Mutating an antibody Fv against a Pseudodesulfovibrio coil containing protein

The target, a coil containing protein from Pseudodesulfovibrio (possibly a single domain): MNENAKIRELEAQVKRLQKDCAEAYQAFGHLSYYFDDDECKDCEKILDNLAAAANGDPRPHDDLHPWPRGKLTYVPDDEE

The starting Fv, with heavy (HC) and light (LC) chains each numbered sequentially: VH: EVQLQQSGPVLVKPGASVKISCKASGYTFTDYFMHWVRQSNGKSLEWIGRIFPKVGRASYKHNFKDKASLTVDKSSSTAYMELHSLTSEDSAVYYCARDGLEYWGQGTTLTVSS VL: QAVVTQESALTTSPGETVTLTCRSSTGAISAVVLVNWVQEKPDHLFTGLIAGRTNRNPGVPARFSGSLIGDKAALTITGAQTEDEAIYFCALDDVRDVVFGGGTKLTVL

Structure prediction before any mutation:
Amino acid sequence: MNENAKIRELEAQVKRLQKDCAEAYQAFGHLSYYFDDDECKDCEKILDNLAAAANGDPRPHDDLHPWPRGKLTYVPDDEE
Amino acid sequence: EVQLQQSGPVLVKPGASVKISCKASGYTFTDYFMHWVRQSNGKSLEWIGRIFPKVGRASYKHNFKDKASLTVDKSSSTAYMELHSLTSEDSAVYYCARDGLEYWGQGTTLTVSS
Amino acid sequence: QAVVTQESALTTSPGETVTLTCRSSTGAISAVVLVNWVQEKPDHLFTGLIAGRTNRNPGVPARFSGSLIGDKAALTITGAQTEDEAIYFCALDDVRDVVFGGGTKLTVL
């Protein structure tokens, strides 16, 4: 087995995932403007976790509220 | 051609409120966040906040949360910033800027004088 | 509060390469932060040069490029022109907050 080649492959994979987290941070941050604080109570903690992941840092929040098994309902205004 | 046209200069007394407008043209207004920024006496720029016109929701820098109120009128492609309880320290040039800070308005000079 | 620091002034000559830097007081610029570069010319004329670290805005000359160098964001002008004499601001945008640097006054002699 070529362990040096596998290490380089894993390092490349980690860098791709970190980039995905950084892009998700920006996307989620912008999408959060669609919701008020009551609709996304964990938005700030999710952003903190994404930032840490993007930087290779330890996860800051393990206490996110469990995702409900029900359907999330967005109720927009009649016309926008 | 993207343009951001701001309302004209304003002279007010301390304690007043003022509403500055920023009319956008040359792009789809609801697709881009709009920033508000001020520059006092040749100093560095201060970010006040931003608004997403599609939903009308804004966020503010901490020290501007009680000073500024951001709104939009989608039908006229116009962003507004209302400034409250003005003091002489609020005298500055105020700018709107499209997200990415690509395109800026010409600036609105606010003078707060007794 | 993060403080963003830029060189207060730099002088260069036409045809030379100059690099302006932008440093956060919190250390290395986080991978999630977008870096924007803005030019101020006389009469308070602001235009954006670079959005999101490396993306030149439409109509911006190719001599302007954005990058990260070590812990700093950088704006490089390759082959400076006399019309590049201006004040240059960086802005660090983490979606929650935007912080401007103090601006670099670039003189082209």

Every structure and outcome here came from computer prediction, not from an assay.

1. HC V55→G + HC R57→K + LC V95→I + LC R96→K was a probable impairment against the starting Fv, which remained the reference. In CDR-H2, G55 lost valine's contact with target Y34, while K57 traded backbone hydrogen bonds to target Y33 and Y34 for one to F35 and a salt bridge with D37. In CDR-L3, I95 kept valine's contacts, but K96 held only target D48, where arginine had also bound E44 and L47. The losses at HC 55 and LC 96 were plausible causes.

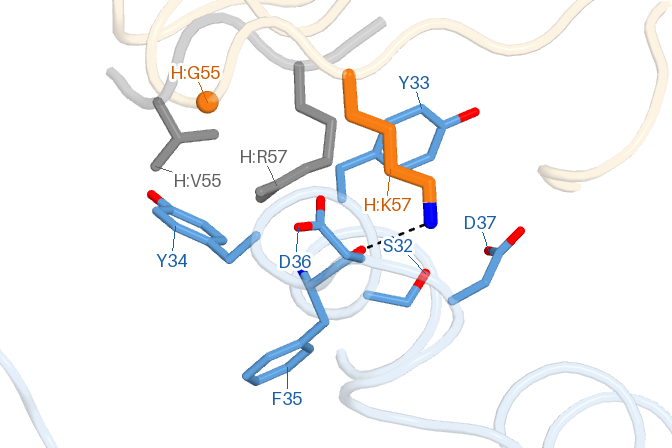
HC R57→K and HC V55→G beside target Y33 to D37, with old side chains gray, new ones orange and target residues blue. Dashes in these pictures mark polar contacts in a single prediction; the discussion ignores those that don't recur across predictions.

2. After HC R50→P + HC S59→L, the binder likely bound as before, and the reference stood. Both CDR-H2 positions gave up hydrogen bonds to target Y33 but still lay against it, suggesting that nonpolar contact could serve this tyrosine about as well.

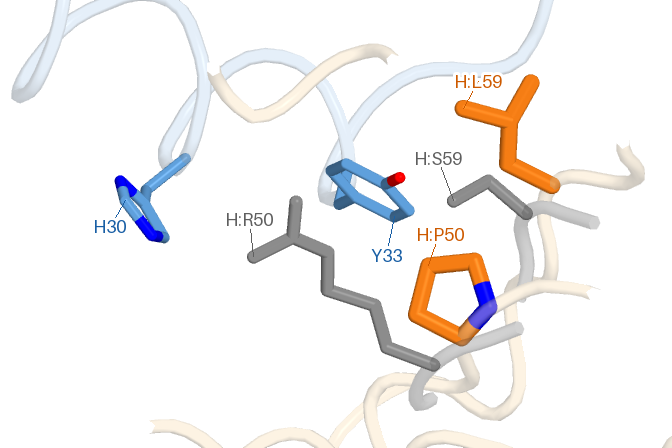
HC R50→P and HC S59→L with target H30 and Y33.

3. The HC F33→L + HC R57→H + LC D94→E + LC R96→Q variant was predicted to lose much strength against the reference. The model could not place it reliably, so its contacts were unknown. The original residues had gripped target H30 and Y33 (HC F33), the Y33 to D36 stretch (HC R57), Y25 (LC D94), and E44 and D48 (LC R96). Disturbing so many sites together may have been too much.

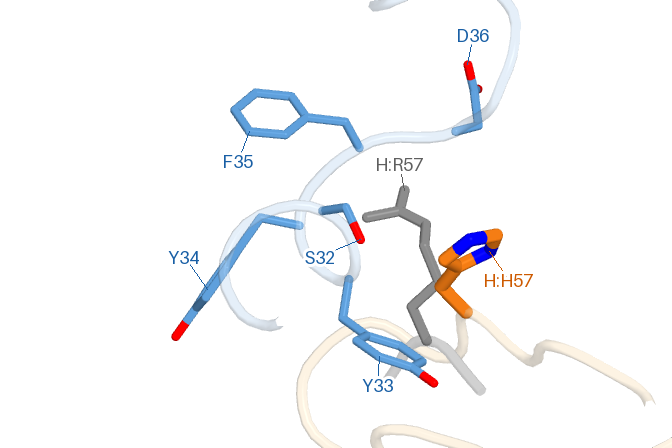
HC R57→H with target S32 to D36.

4. Under HC F33→V + LC V32→S + LC L34→E + LC D94→E, predicted binding was far worse, again with no trustworthy binding position. In CDR-L1, V32 had nestled against target A22, Y25 and A51, and L34 against Q26, so polar replacements may have suited that surface poorly. Designs 3 and 4 also shared LC D94→E, but neither isolated it.

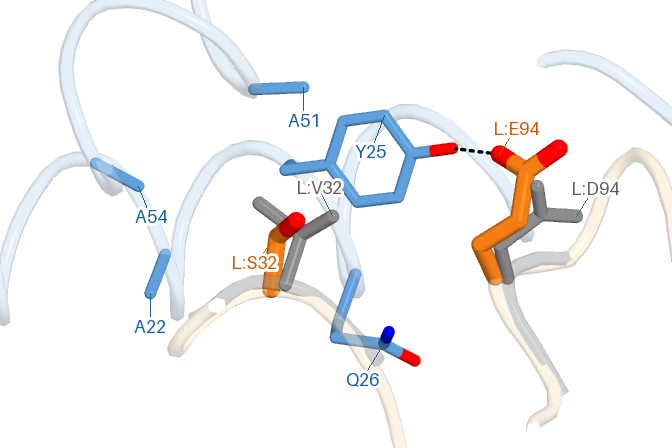
LC V32→S and LC D94→E with target A22, Y25, Q26 and A51.

5. HC F33→Q + HC V55→D + LC V32→I + LC L34→Q probably weakened binding. LC I32 preserved valine's contacts, and HC D55 added a hydrogen bond to target Y34. However, HC Q33 only grazed target H30, LC Q34 only grazed Q26, and HC F52 lost Y34. The new bond apparently did not make up for the thinner packing.

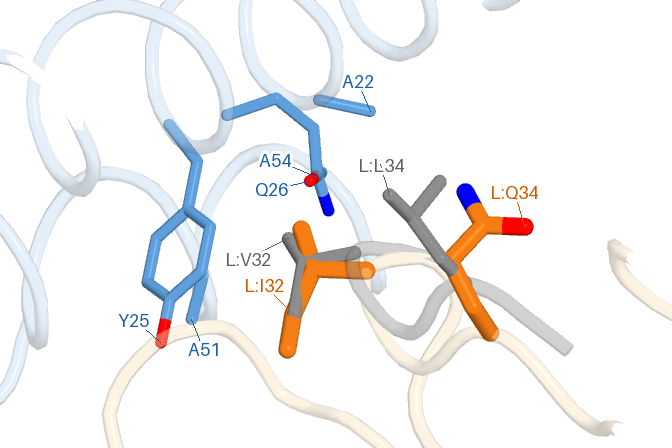
LC V32→I and LC L34→Q with target A22, Y25, Q26 and A51.

6. After LC V32→F, predicted binding was about the same, leaving the reference unchanged. The ring met the same target A22, Y25 and A51 and kept the backbone hydrogen bond to Q26, while neighboring LC A31 lost A54 and N55. The site seemed to accept extra bulk without rewarding it.

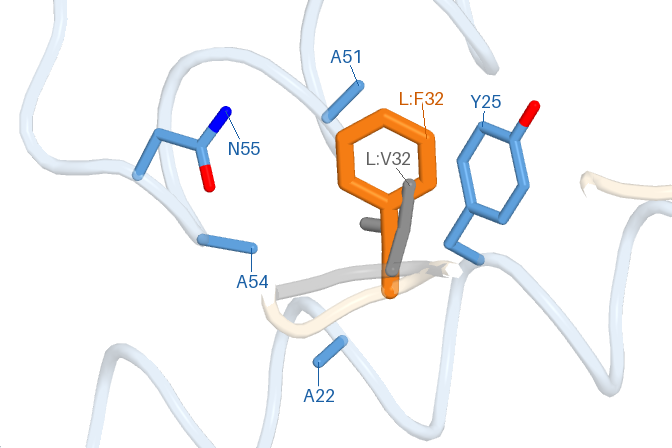
LC V32→F with target A22, Y25, A51, A54 and N55.

7. The HC K54→A + LC R96→S variant lost predicted strength against the reference. Neither short side chain held a lasting contact. HC 54 left target Y34, and LC 96 left L47 and both salt bridges, to E44 and D48. HC R57 gained a salt bridge with target D36, apparently too little to compensate.

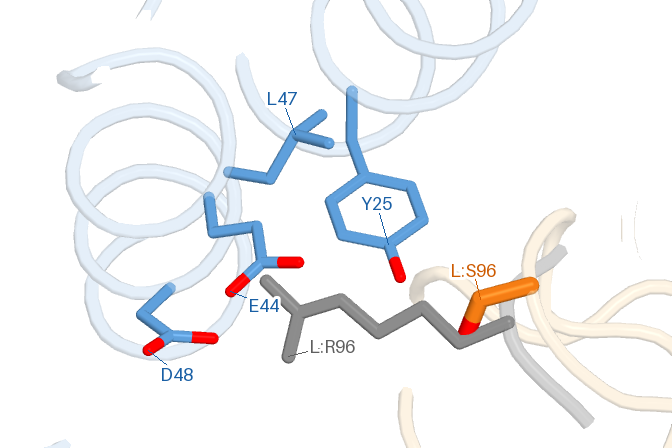
LC R96→S with target Y25, E44, L47 and D48.

8. Under LC L34→V, predicted binding was better, and this design became the reference. Valine touched target Q26 as leucine had, and the gains appeared in CDR-L3: LC V95 reached target H30, and LC R96 hydrogen-bonded to Y25. The smaller side chain may have let that loop settle differently, although design 2 had gained the same contacts without benefit.

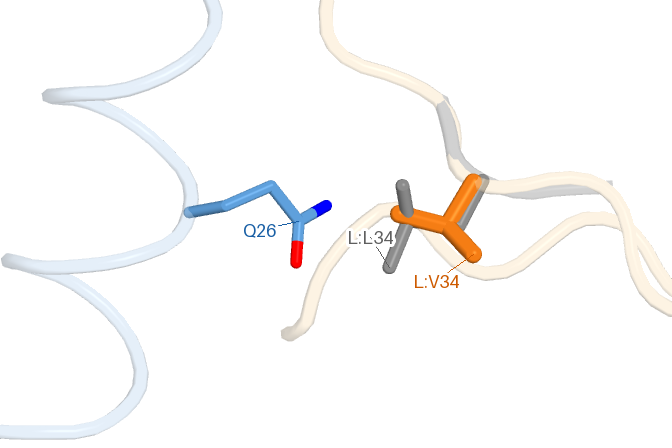
LC L34→V with target Q26.

9. HC R50→V + HC R57→K was a probable improvement and became the reference. V50 lay against target Y33 without arginine's hydrogen bond, much as proline had. Where R57 had rested on target Y33, F35 and D36, K57 kept Y33, hydrogen-bonded to the F35 backbone and formed a salt bridge with D37. That charge pairing may have helped, but it had also appeared in the weaker design 1, and neither mutation was tested alone.

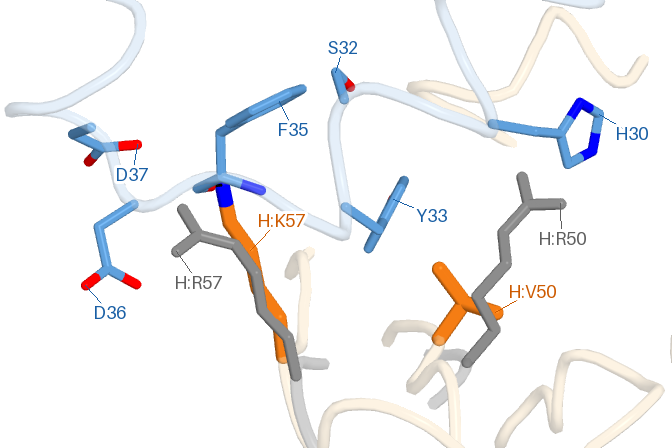
HC R57→K and HC R50→V with target H30, Y33, F35, D36 and D37.

10. After LC V95→T + LC R96→T, the binder likely bound far more loosely. T95 lost target Q26 but gained a backbone hydrogen bond to Y33. T96 merely brushed Y33, giving up arginine's hold on target Y25, E44, L47 and D48. A short, neutral side chain presumably could neither reach that acidic patch nor complement its charge.

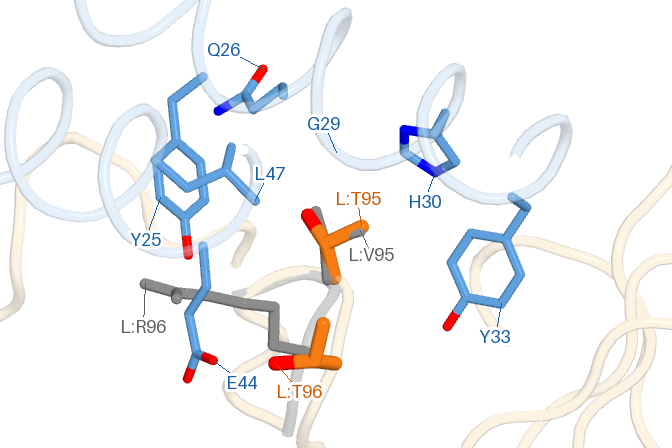
LC V95→T and LC R96→T with target Y25, Q26, Y33, E44 and L47.

11. The HC F52→M variant was predicted to lose strength against the reference. Phenylalanine had touched both target Y33 and Y34, whereas methionine kept only Y33. Even with HC F33 picking up Y34, a flexible side chain seemed a poor substitute for a flat ring against these tyrosines.

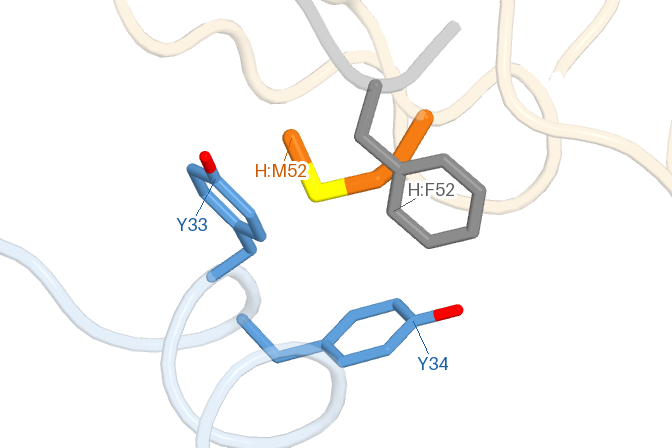
HC F52→M with target Y33 and Y34.

12. Under HC F33→P + LC V32→F, predicted binding was worse. LC F32 extended its contacts to target A54 and N55, but HC P33 in CDR-H1 lost H30 and Y33, and HC V50 also left Y33. Since LC V32→F alone had been neutral on an earlier reference, proline was the likelier cause, perhaps by altering its loop.

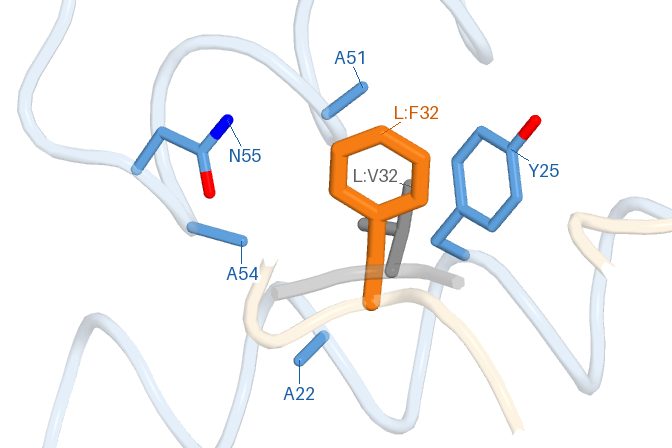
LC V32→F with target A22, Y25, A51, A54 and N55.

13. HC V55→P + HC D99→E + HC E102→V + LC V95→I probably strengthened binding and became the reference. HC P55 added target Y33 to valine's Y34 contact, and LC I95 added Y25 and a backbone hydrogen bond to Y33. In CDR-H3, position 99 still only skimmed target H30, and 102 stayed clear of the interface. Fuller packing on the tyrosines could explain the gain, though no single mutation could be credited.

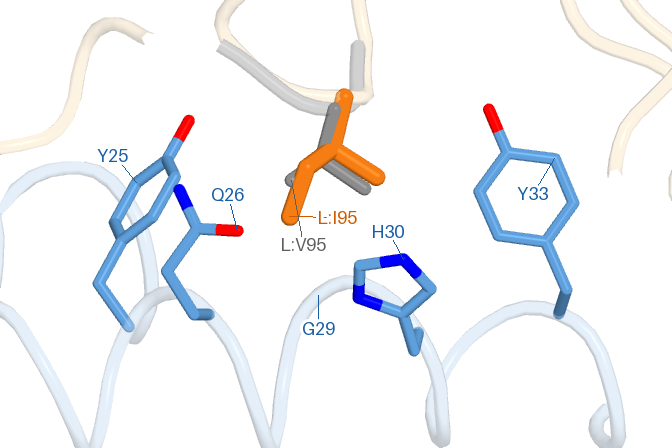
LC V95→I with target Y25, Q26, G29, H30 and Y33.

14. After HC F33→M + HC E99→Q + LC S30→T + LC I95→P, the binder likely bound much more loosely. HC M33 kept phenylalanine's contacts, and HC Q99 gained a hydrogen bond to target H30. LC T30 touched target N55 without serine's hydrogen bond, and LC P95 lost Y25. These modest changes did not explain so large a drop.

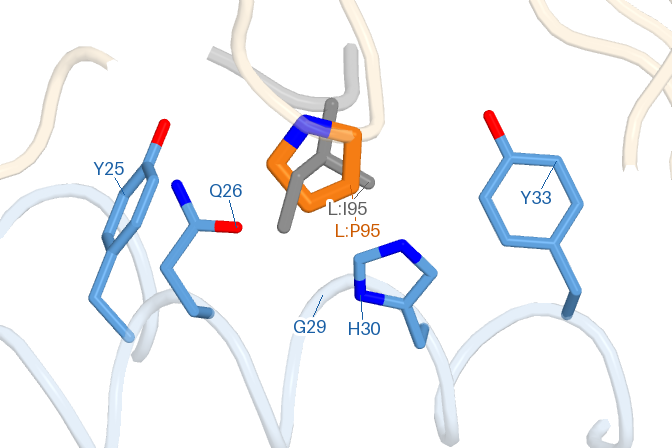
LC I95→P with target Y25, Q26, G29, H30 and Y33.

15. The HC F33→N variant roughly kept the predicted strength of the reference, which stood. Asparagine lost target Y33 and barely reached H30. This ring thus seemed dispensable here, and its loss alone was a doubtful explanation for the earlier drops.

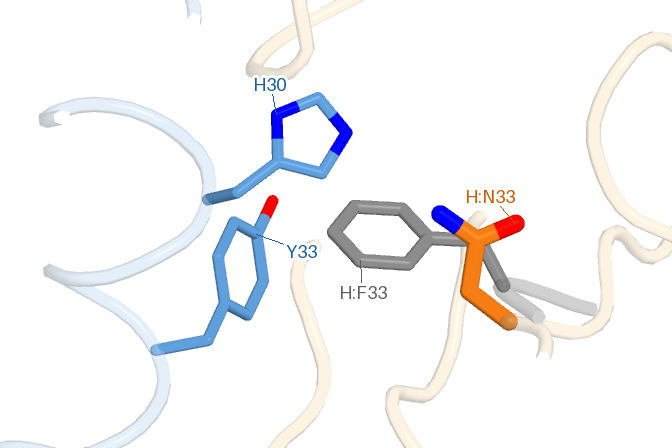
HC F33→N with target H30 and Y33.

Design 13 was the best overall, predicted to bind far better than the start with a confidently modelled interface. It carried HC R50→V + HC V55→P + HC R57→K + HC D99→E + HC E102→V + LC L34→V + LC V95→I.

Its sequence: VH: EVQLQQSGPVLVKPGASVKISCKASGYTFTDYFMHWVRQSNGKSLEWIGVIFPKPGKASYKHNFKDKASLTVDKSSSTAYMELHSLTSEDSAVYYCAREGLVYWGQGTTLTVSS VL: QAVVTQESALTTSPGETVTLTCRSSTGAISAVVVVNWVQEKPDHLFTGLIAGRTNRNPGVPARFSGSLIGDKAALTITGAQTEDEAIYFCALDDIRDVVFGGGTKLTVL

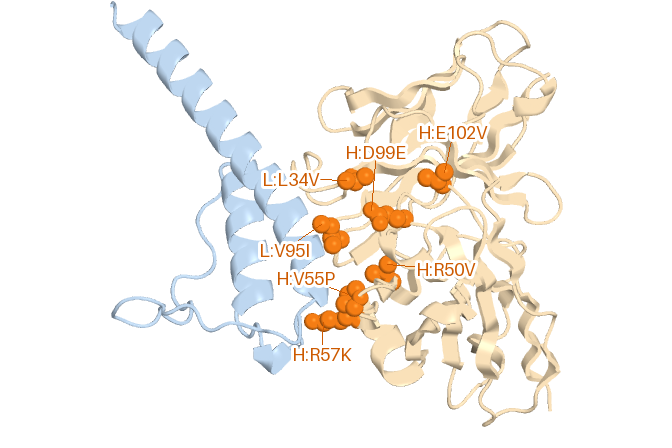
The whole final complex, with the target pale blue, the binder pale orange and side chains changed from the start as orange spheres.

For this target, the predictions favored covering Y33 and Y34 with CDR-H2: an aromatic ring at HC 52, supported by compact nonpolar residues at HC 50 and 55. They also favored nonpolar side chains at LC 32 and 95 along target A22 to H30, and valine over leucine at LC 34. The acidic patches suited long, positive side chains, with HC K57 at target D37 and LC R96 at E44 and D48. Every design that replaced that arginine fared worse, even with lysine, though it was never changed alone.

The predictions argued against methionine at HC 52 and, less certainly because they came in combinations, against trimming HC 54 or 55 to alanine or glycine, polar residues at LC 32 or 34, and glutamate at LC 94.